Designing an antibody Fv against TusA

The target is the sulfur carrier protein TusA from Enterobacterales: MILNLIGLRCPEPIMVIRKTIRNIKKNEKILVLSDDPATKRDIPNFCYFMEHQLLKHEITIKPYRFLLKKGL

The starting binder is an antibody Fv: VH: EVQLVESGGGLVQPGGSLRLSCAASGFTLSKYQIHWVRQAPGKGLEWVASIFLIIGGTSYADSVKGRFTISADTSKNTAYLQMNSLRAEDTAVYYCARYPDNPDSMSLTLGYWGQGTLVTVSS VL: DIQMTQSPSSLSASVGDRVTITCRASQSIGSYLAWYQQKPGKAPKLLIYSASTLQSGVPSRFSGSRSGTDFTLTISSLQPEDFATYYCQQGLSSGFYVTFGQGTKVEIK

Predicted complex (target, then binder):
Amino acid sequence: MILNLIGLRCPEPIMVIRKTIRNIKKNEKILVLSDDPATKRDIPNFCYFMEHQLLKHEITIKPYRFLLKKGL
Amino acid sequence: EVQLVESGGGLVQPGGSLRLSCAASGFTLSKYQIHWVRQAPGKGLEWVASIFLIIGGTSYADSVKGRFTISADTSKNTAYLQMNSLRAEDTAVYYCARYPDNPDSMSLTLGYWGQGTLVTVSS
Amino acid sequence: DIQMTQSPSSLSASVGDRVTITCRASQSIGSYLAWYQQKPGKAPKLLIYSASTLQSGVPSRFSGSRSGTDFTLTISSLQPEDFATYYCQQGLSSGFYVTFGQGTKVEIK
């Protein structure tokens, strides 16, 4: 699944990711695209606290890209 | 199987209106960003509009802003492009397209395309 | 806005020739560039994504490379079915929109 969240600003990116990840199966992947600087910290923190995996990210150029895998 | 089928193209006079349909099958349209891309005869590809229902987002190329409206009907799994105030330069084949479900690619590419529907704006 | 400048606009080649098409981005896009093939009356077909990764089912004579903001599509030995128009597309989106190069038509000599 690919979530294009470009243009959204805190707290909207995390709200959309949380809603989306509830509706997918364990081990399914989400690619998130964002241009909000807050997501550089918020998405890794979300994965850590919610026990999802952050498999890969690219934050050196916009849009920022985060590859997530659903844990629990 | 993922399929996109465009319909609603035809001949219309300048200043007229037309609505294109993009019927989706093999996937839930509301979960994906859907694009309209057009190609004038003998010319290159030009992105026109996109819709992403998850965030309620729409976007338009400057050349069509204020004249075209992208929408979707989730009960029919269909996207629409309402084209108003049509001009001769809007003459093109209109494709709808969707990215492949390959998050490992780390990119947005247009992996699924419909067959296109021809719009001709002529007196 | 990211602009993609593609060259040449057209070329003529014979079967068996090595063909090279170049696309330049107006700013850094990383490796996030795709190549498409389009035949007359057909929708574009994805060939390469992430600058150099072949889409499933694409012959190995197609290859892609990147040097900074310059991207190259190479056909090592042109086949009759490769006469088509080729487009690059940046895999980044500003807002929701997509940017294509203007296309390169590969014609039979």
């Amino acid at each position: 699944m690919i979530l294009n969240l470009i243009g959204l600003r805190c707290p909207e990116p995390i709200m959309v990711i949380r809603k989306t990840i509830r509706n997918i199966k364990k081990n399914e992947k989400i690619l998130v695209l964002s241009d909000d600087p807050a997501t550089k910290r918020d998405i890794p923190n979300f994965c850590y606290f919610m026990e999802h995996q952050l498999l890969k990210h690219e934050i050196t150029i916009k849009p920022y890209r985060f590859l997530l895998k659903k844990g629990l | 199987e993922v399929q996109l089928v465009e319909s609603g193209g035809g001949l219309v006079q300048p200043g007229g209106s037309l609505r294109l349909s993009c019927a989706a099958s093999g996937f839930t349209l509301s979960k994906y960003q859907i694009h309209w891309v057009r190609q004038a005869p003998g010319k290159g590809l030009e992105w026109v509009a996109s819709i992403f229902l998850i965030i309620g987002g729409t976007s338009y190329a400057d050349s069509v802003k204020g004249r075209f409206t992208i929408s979707a009907d989730t009960s029919k799994n269909t996207a629409y492009l309402q084209m108003n105030s049509l001009r001769a330069e809007d003459t093109a084949v209109y494709y709808c397209a969707r990215y492949p479900d390959n998050p490992d690619s780390m990119s947005l590419t247009l992996g699924y395309w419909g067959q296109g529907t021809l719009v001709t704006v002529s007196s | 806005d990211i602009q993609m400048t593609q060259s040449p606009s057209s070329l003529s080649a014979s079967v068996g020739d090595r063909v090279t098409i170049t696309c330049r981005a107006s700013q850094s896009i990383g490796s996030y560039l795709a190549w498409y093939q389009q035949k007359p009356g057909k929708a574009p077909k994805l060939l390469i994504y992430s600058a150099s990764t072949l889409q499933s089912g694409v012959p190995s004579r197609f290859s892609g490379s990147r040097s900074g903001t310059d991207f190259t599509l190479t056909i090592s030995s042109l086949q009759p079915e490769d006469f088509a128009t080729y487009y690059c597309q940046q895999g980044l989106s500003s807002g929701f929109y997509v940017t294509f190069g203007q296309g390169t038509k590969v014609e039979i000599k």

HC and LC denote the binder's heavy and light chains, each numbered sequentially rather than by an antibody scheme. The site is mostly strand and loop. The HC loops cover the target's N-terminal stretch and the strands carrying Lys29, Leu31, Leu33 and Arg65, while the LC reaches target Asn4, Ile61 and Arg65.

Every structure and effect described here is computed, not measured. Each trial modifies the reference, meaning the best design so far.

The binder bearing HC Tyr99→Lys + LC Ser93→Ala + LC Gly95→Ser is predicted to stick far worse than the starting design. HC Tyr99 lies against target Ile2 and hydrogen-bonds to its backbone, while the LC positions only graze the target. The variant has no reliable pose. A charge beside greasy Ile2 may be unwelcome, but the substitutions cannot be judged separately.

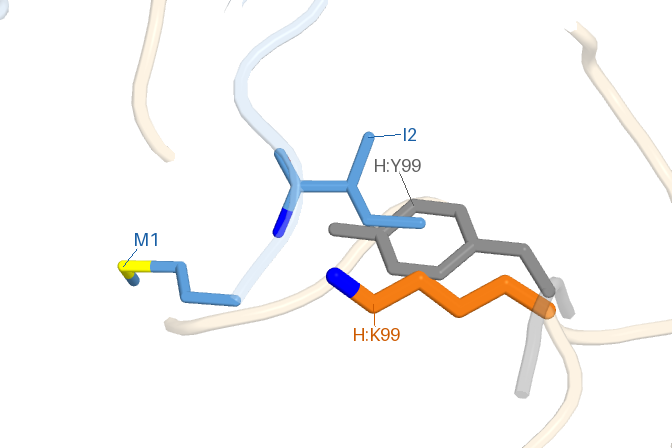
HC Tyr99→Lys overlaid on the reference pose near target Met1 and Ile2, with the old side chain gray, the new one orange and target residues blue. Dashes in these pictures mark polar contacts in a single prediction; the text goes by what most predictions agree on, which may be fewer bonds.

LC Phe96→Tyr tightens the predicted grip. The ring still rests on target Asn4, and the new residue also hydrogen-bonds to the backbone of Ile6. A hydroxyl seems to suit this polar edge, adding a bond without sacrificing packing. This becomes the reference.

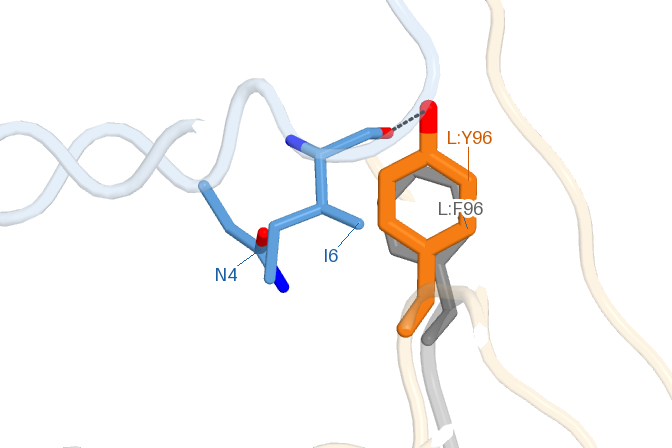
LC Phe96→Tyr beside target Asn4 and Ile6.

Relative to the reference, HC Tyr99→Phe + HC Pro100→Ser + HC Asp104→Glu is expected to bind better. Phe99 gives up the tyrosine's steady contacts with target Ile2, Ser100 only brushes Ile2 as proline did, and Glu104 keeps the packing and salt bridge with target Lys29. These contacts do not explain the gain, though they suggest the Tyr99 hydrogen bond is dispensable. All three substitutions carry forward.

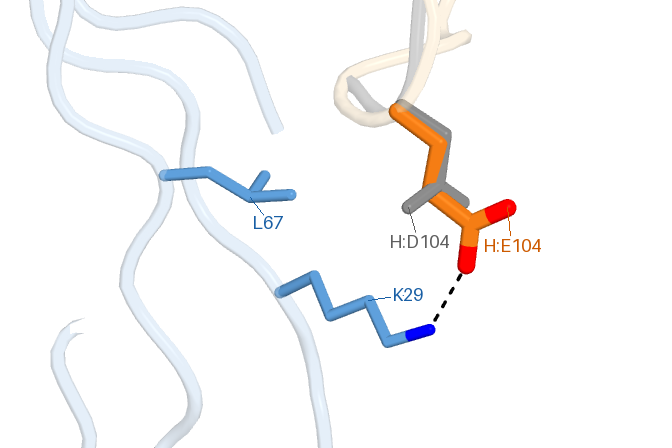
HC Asp104→Glu beside target Lys29 and Leu67.

If we introduce HC Asp101→Lys + HC Ser107→Thr + LC Tyr32→Phe, we see far looser predicted binding. In the reference, HC Asp101 hydrogen-bonds to the backbone of target Met1, HC Ser107 skims Leu31, and LC Tyr32 leans on Ile61 and Arg65. No dependable pose emerges. Reversing a charge near the target's N-terminus is one suspect, but nothing isolates it.

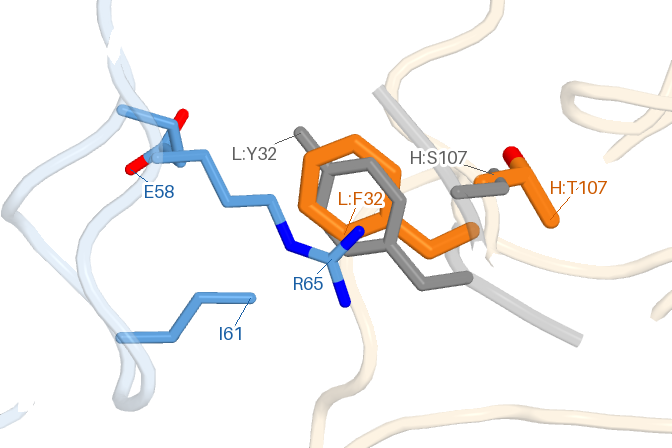
LC Tyr32→Phe and HC Ser107→Thr, with target Glu58, Ile61 and Arg65.

The binder bearing LC Gly30→Arg sticks better in the prediction. Glycine hardly reaches target Ile61, whereas arginine lies against it, forms a salt bridge with Glu58 and hydrogen-bonds to Thr60. Its long stem and charged tip appear well matched to this mixed patch.

The neighbors adjust too. LC Tyr32 trades target Ile61 for a hydrogen bond to Glu58, LC Leu92 picks up Ile61, and the LC Gly91 backbone bonds to Arg65, although LC Tyr96 loses its bond to Ile6. This is the new reference.

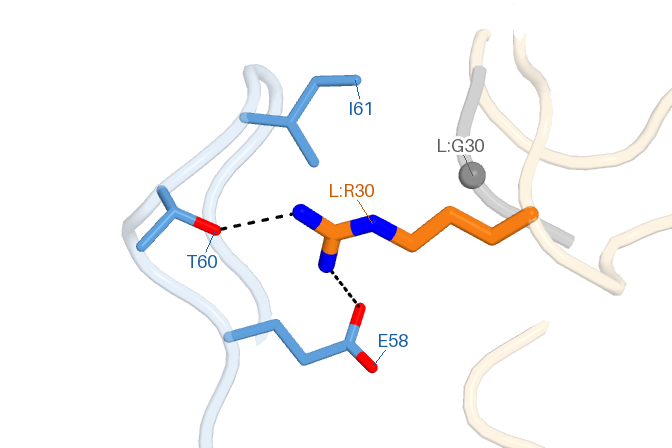
LC Gly30→Arg with target Glu58, Thr60 and Ile61.

With HC Gln33→Asn + HC Met106→Asn + LC Leu92→Gln, the modelled grip loosens sharply. HC Gln33 normally hydrogen-bonds to target Asn4, HC Met106 lies across Lys56, His57 and Arg65, and LC Leu92 covers Ile61. The latter two also bond to Arg65 through their backbones. The variant's placement is uncertain, and shorter reach, lost hydrophobic packing or both could be responsible.

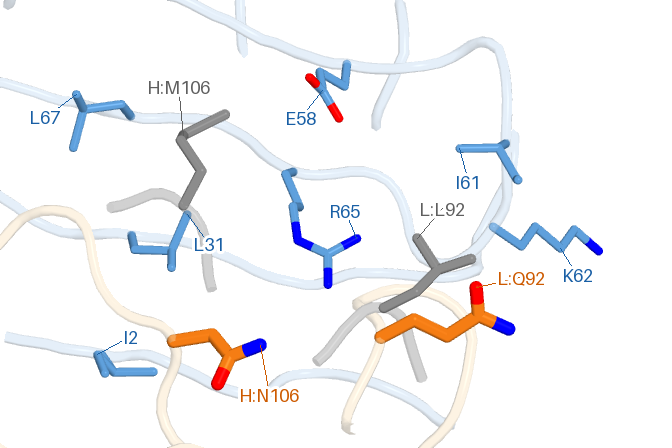
HC Met106→Asn and LC Leu92→Gln overlaid on the reference pose, near target Leu31, Ile61 and Arg65.

Compared with the reference, HC Leu108→Ala is predicted to bind far worse. Leucine nestles against target Ile2 and Leu33, but alanine only grazes Ile2 and Arg65. HC Phe99 takes up contact with Ile2, yet LC Gly91 and LC Gly95 lose backbone bonds to target Arg65 and Asn4, and LC Leu92 leaves Ile61. The leucine appears to be a hydrophobic anchor that also steadies the LC.

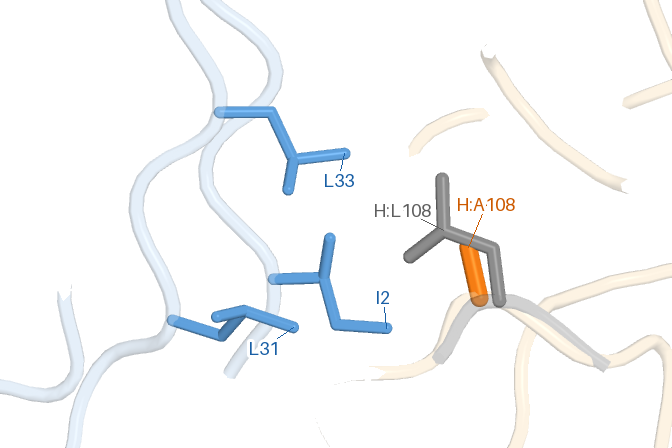
HC Leu108→Ala with target Ile2, Leu31 and Leu33.

Introducing HC Phe52→Tyr + HC Leu108→Ile + LC Tyr96→Pro gives much looser computed binding. HC Tyr52 stays on target Asn4 and gains backbone partners at Ile2 and Asn4, but loses Leu3. HC Ile108 keeps the leucine's contacts. LC Tyr96, which by now packs against target Ile6, Asp35 and Pro63 and hydrogen-bonds to Asp35, gives way to a proline with no lasting contact. That loss is a plausible cause, though the other substitutions may contribute.

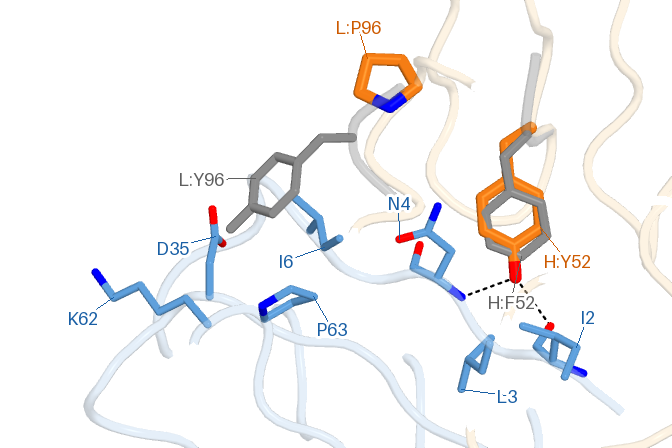
HC Phe52→Tyr and LC Tyr96→Pro, with target Leu3, Asn4, Ile6, Asp35 and Pro63.

The binder bearing HC Pro103→Lys + HC Leu108→Trp + LC Leu92→Asp is expected to stick far worse than the reference. The original residues pack against target Lys29 and Leu31, Ile2 and Leu33, and Ile61, respectively. Without a trustworthy pose, we can only speculate: lysine may repel Lys29, tryptophan may crowd its site, and aspartate is a poor partner for Ile61.

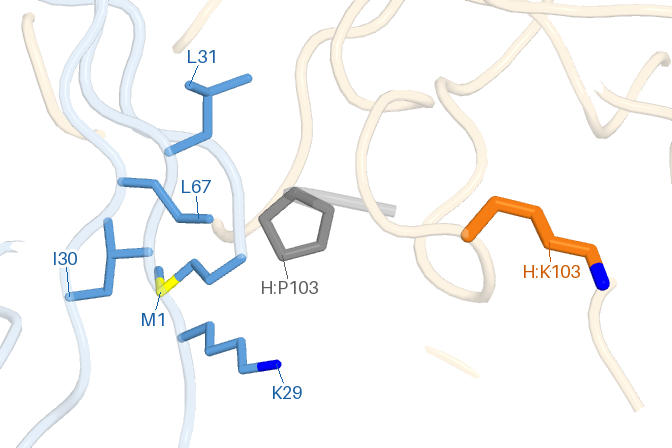
HC Pro103→Lys overlaid on the reference pose, near target Lys29, Leu31 and Leu67.

HC Ile55→Trp loosens the predicted grip. Like isoleucine, tryptophan contacts target Leu8, and it adds a hydrogen bond to the Asn4 backbone. However, HC Phe52 comes off target Leu3, suggesting that the bulky ring disturbs neighboring packing.

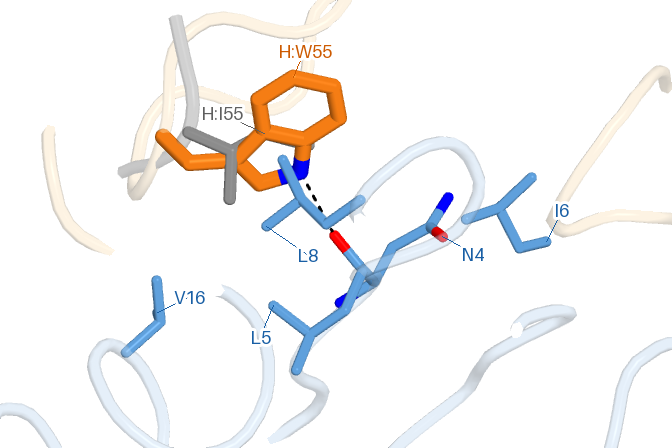
HC Ile55→Trp with target Asn4, Leu8 and Val16.

Relative to the reference, HC Pro103→Val is modelled to bind about the same. Proline rests on target Lys29 and Leu31, and valine on Ile2, Leu31 and Leu67. HC Phe99, Glu104 and Met106 gain contacts, while HC Asp101 and LC Tyr32 lose their hydrogen bonds to target Met1 and Glu58. The changes seem to cancel, and proline stays.

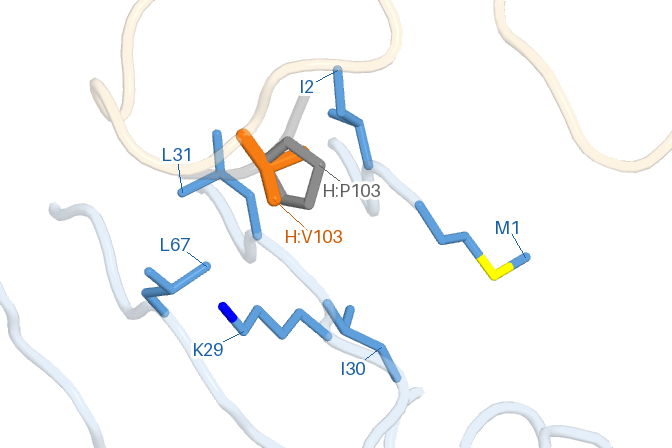
HC Pro103→Val with target Ile2, Lys29, Leu31 and Leu67.

If we introduce HC Pro103→Ala, predicted binding is looser. The HC neighbors shift much as they do with valine, but alanine merely brushes target Met1, Leu31 and Leu67. Together, these trials suggest that enough nonpolar bulk to cover Leu31 matters more than the proline ring itself.

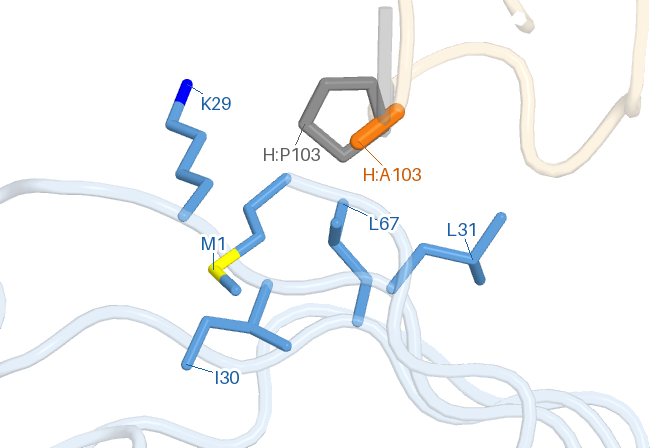
HC Pro103→Ala with target Met1, Lys29, Leu31 and Leu67.

The binder bearing HC Ile55→Ser is predicted to stick worse than the reference. Serine hydrogen-bonds to the target Asn4 backbone but abandons Leu8. Despite some new contacts elsewhere, HC Gln33 and Asp101 lose their hydrogen bonds, and HC Phe52 again leaves target Leu3. With both a larger and a smaller replacement, the new bond apparently cannot make up for isoleucine's fit.

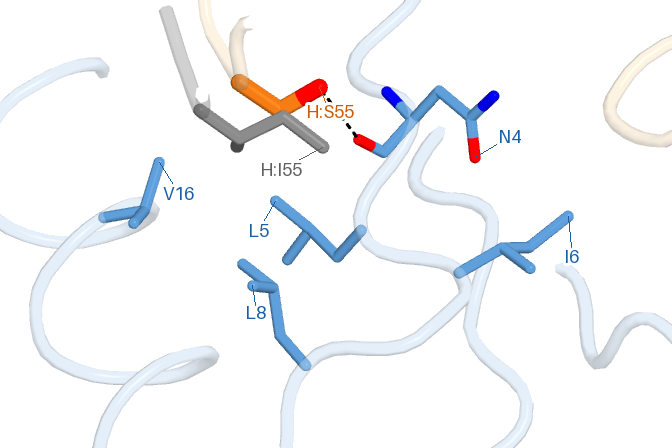
HC Ile55→Ser with target Asn4, Leu8 and Val16.

HC Phe52→Leu loosens the computed grip. Phenylalanine spans target Leu3 and Asn4, while leucine keeps only Asn4. The Tyr52 variant and both substitutions at HC Ile55 also lose this Leu3 contact, which points to its importance.

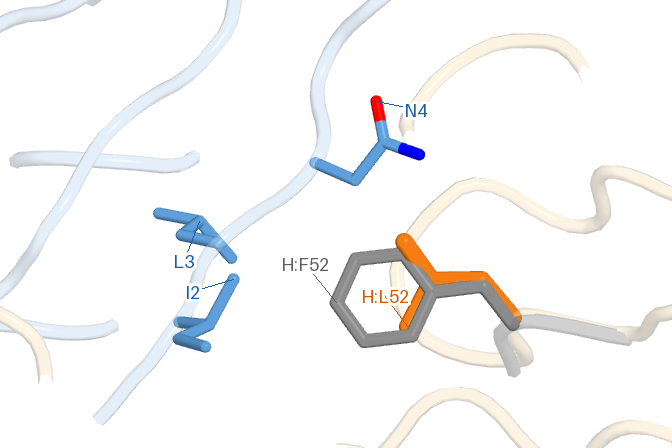
HC Phe52→Leu with target Ile2, Leu3 and Asn4.

Against the reference, LC Ser28→His is expected to bind about equally. Serine only skims target Ile61, and histidine makes no consistent contact, though HC Met106 picks up target Leu67. The position seems too peripheral to matter much, and serine stays.

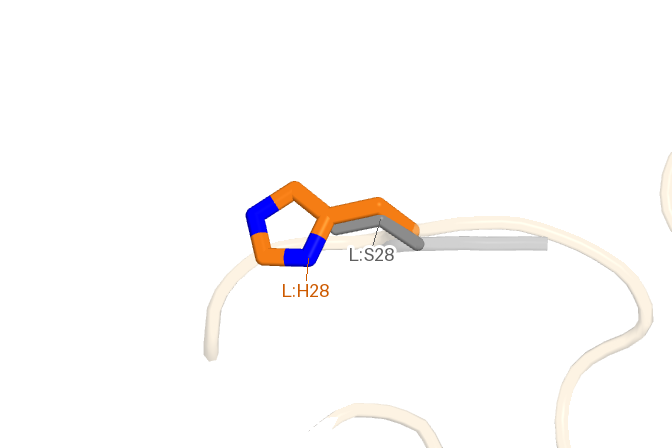
LC Ser28→His, with no target residue close enough to draw.

The best design carries HC Tyr99→Phe + HC Pro100→Ser + HC Asp104→Glu + LC Gly30→Arg + LC Phe96→Tyr. It has a confidently modelled interface and is predicted to bind far better than the start.

Its sequence is: VH: EVQLVESGGGLVQPGGSLRLSCAASGFTLSKYQIHWVRQAPGKGLEWVASIFLIIGGTSYADSVKGRFTISADTSKNTAYLQMNSLRAEDTAVYYCARFSDNPESMSLTLGYWGQGTLVTVSS VL: DIQMTQSPSSLSASVGDRVTITCRASQSIRSYLAWYQQKPGKAPKLLIYSASTLQSGVPSRFSGSRSGTDFTLTISSLQPEDFATYYCQQGLSSGYYVTFGQGTKVEIK

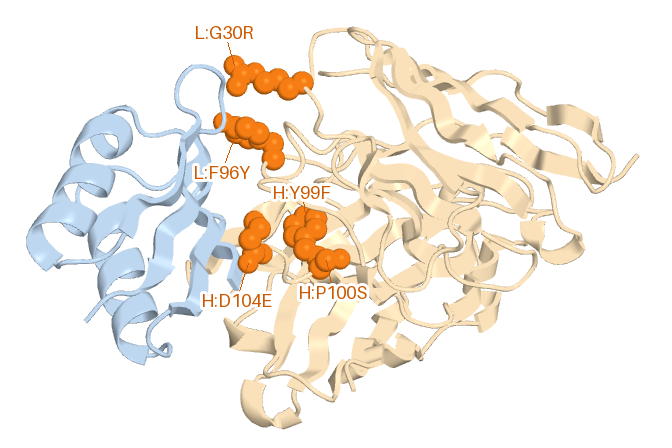
The whole final complex, with the target pale blue, the binder pale orange and side chains that differ from the start as orange spheres.

Against TusA, the predictions favor well-fitted hydrophobic side chains on the HC: leucine at 108 for target Ile2 and Leu33, phenylalanine at 52 for Leu3, isoleucine at 55 for Leu8, and proline or valine at 103 for Leu31. On the LC, they favor residues that both pack and make polar bonds, namely Arg30 by target Glu58, Thr60 and Ile61, and Tyr96 by Ile6 and Asp35.

The best model also keeps an acid at HC 104 opposite target Lys29, hydrogen bonds from HC Gln33, HC Asp101 and LC Tyr32, and packing from HC Met106 and LC Leu92, although none is tested alone. The predictions argue against shrinking the hydrophobic anchors, enlarging HC Ile55 to tryptophan, or giving up snug packing for an extra hydrogen bond.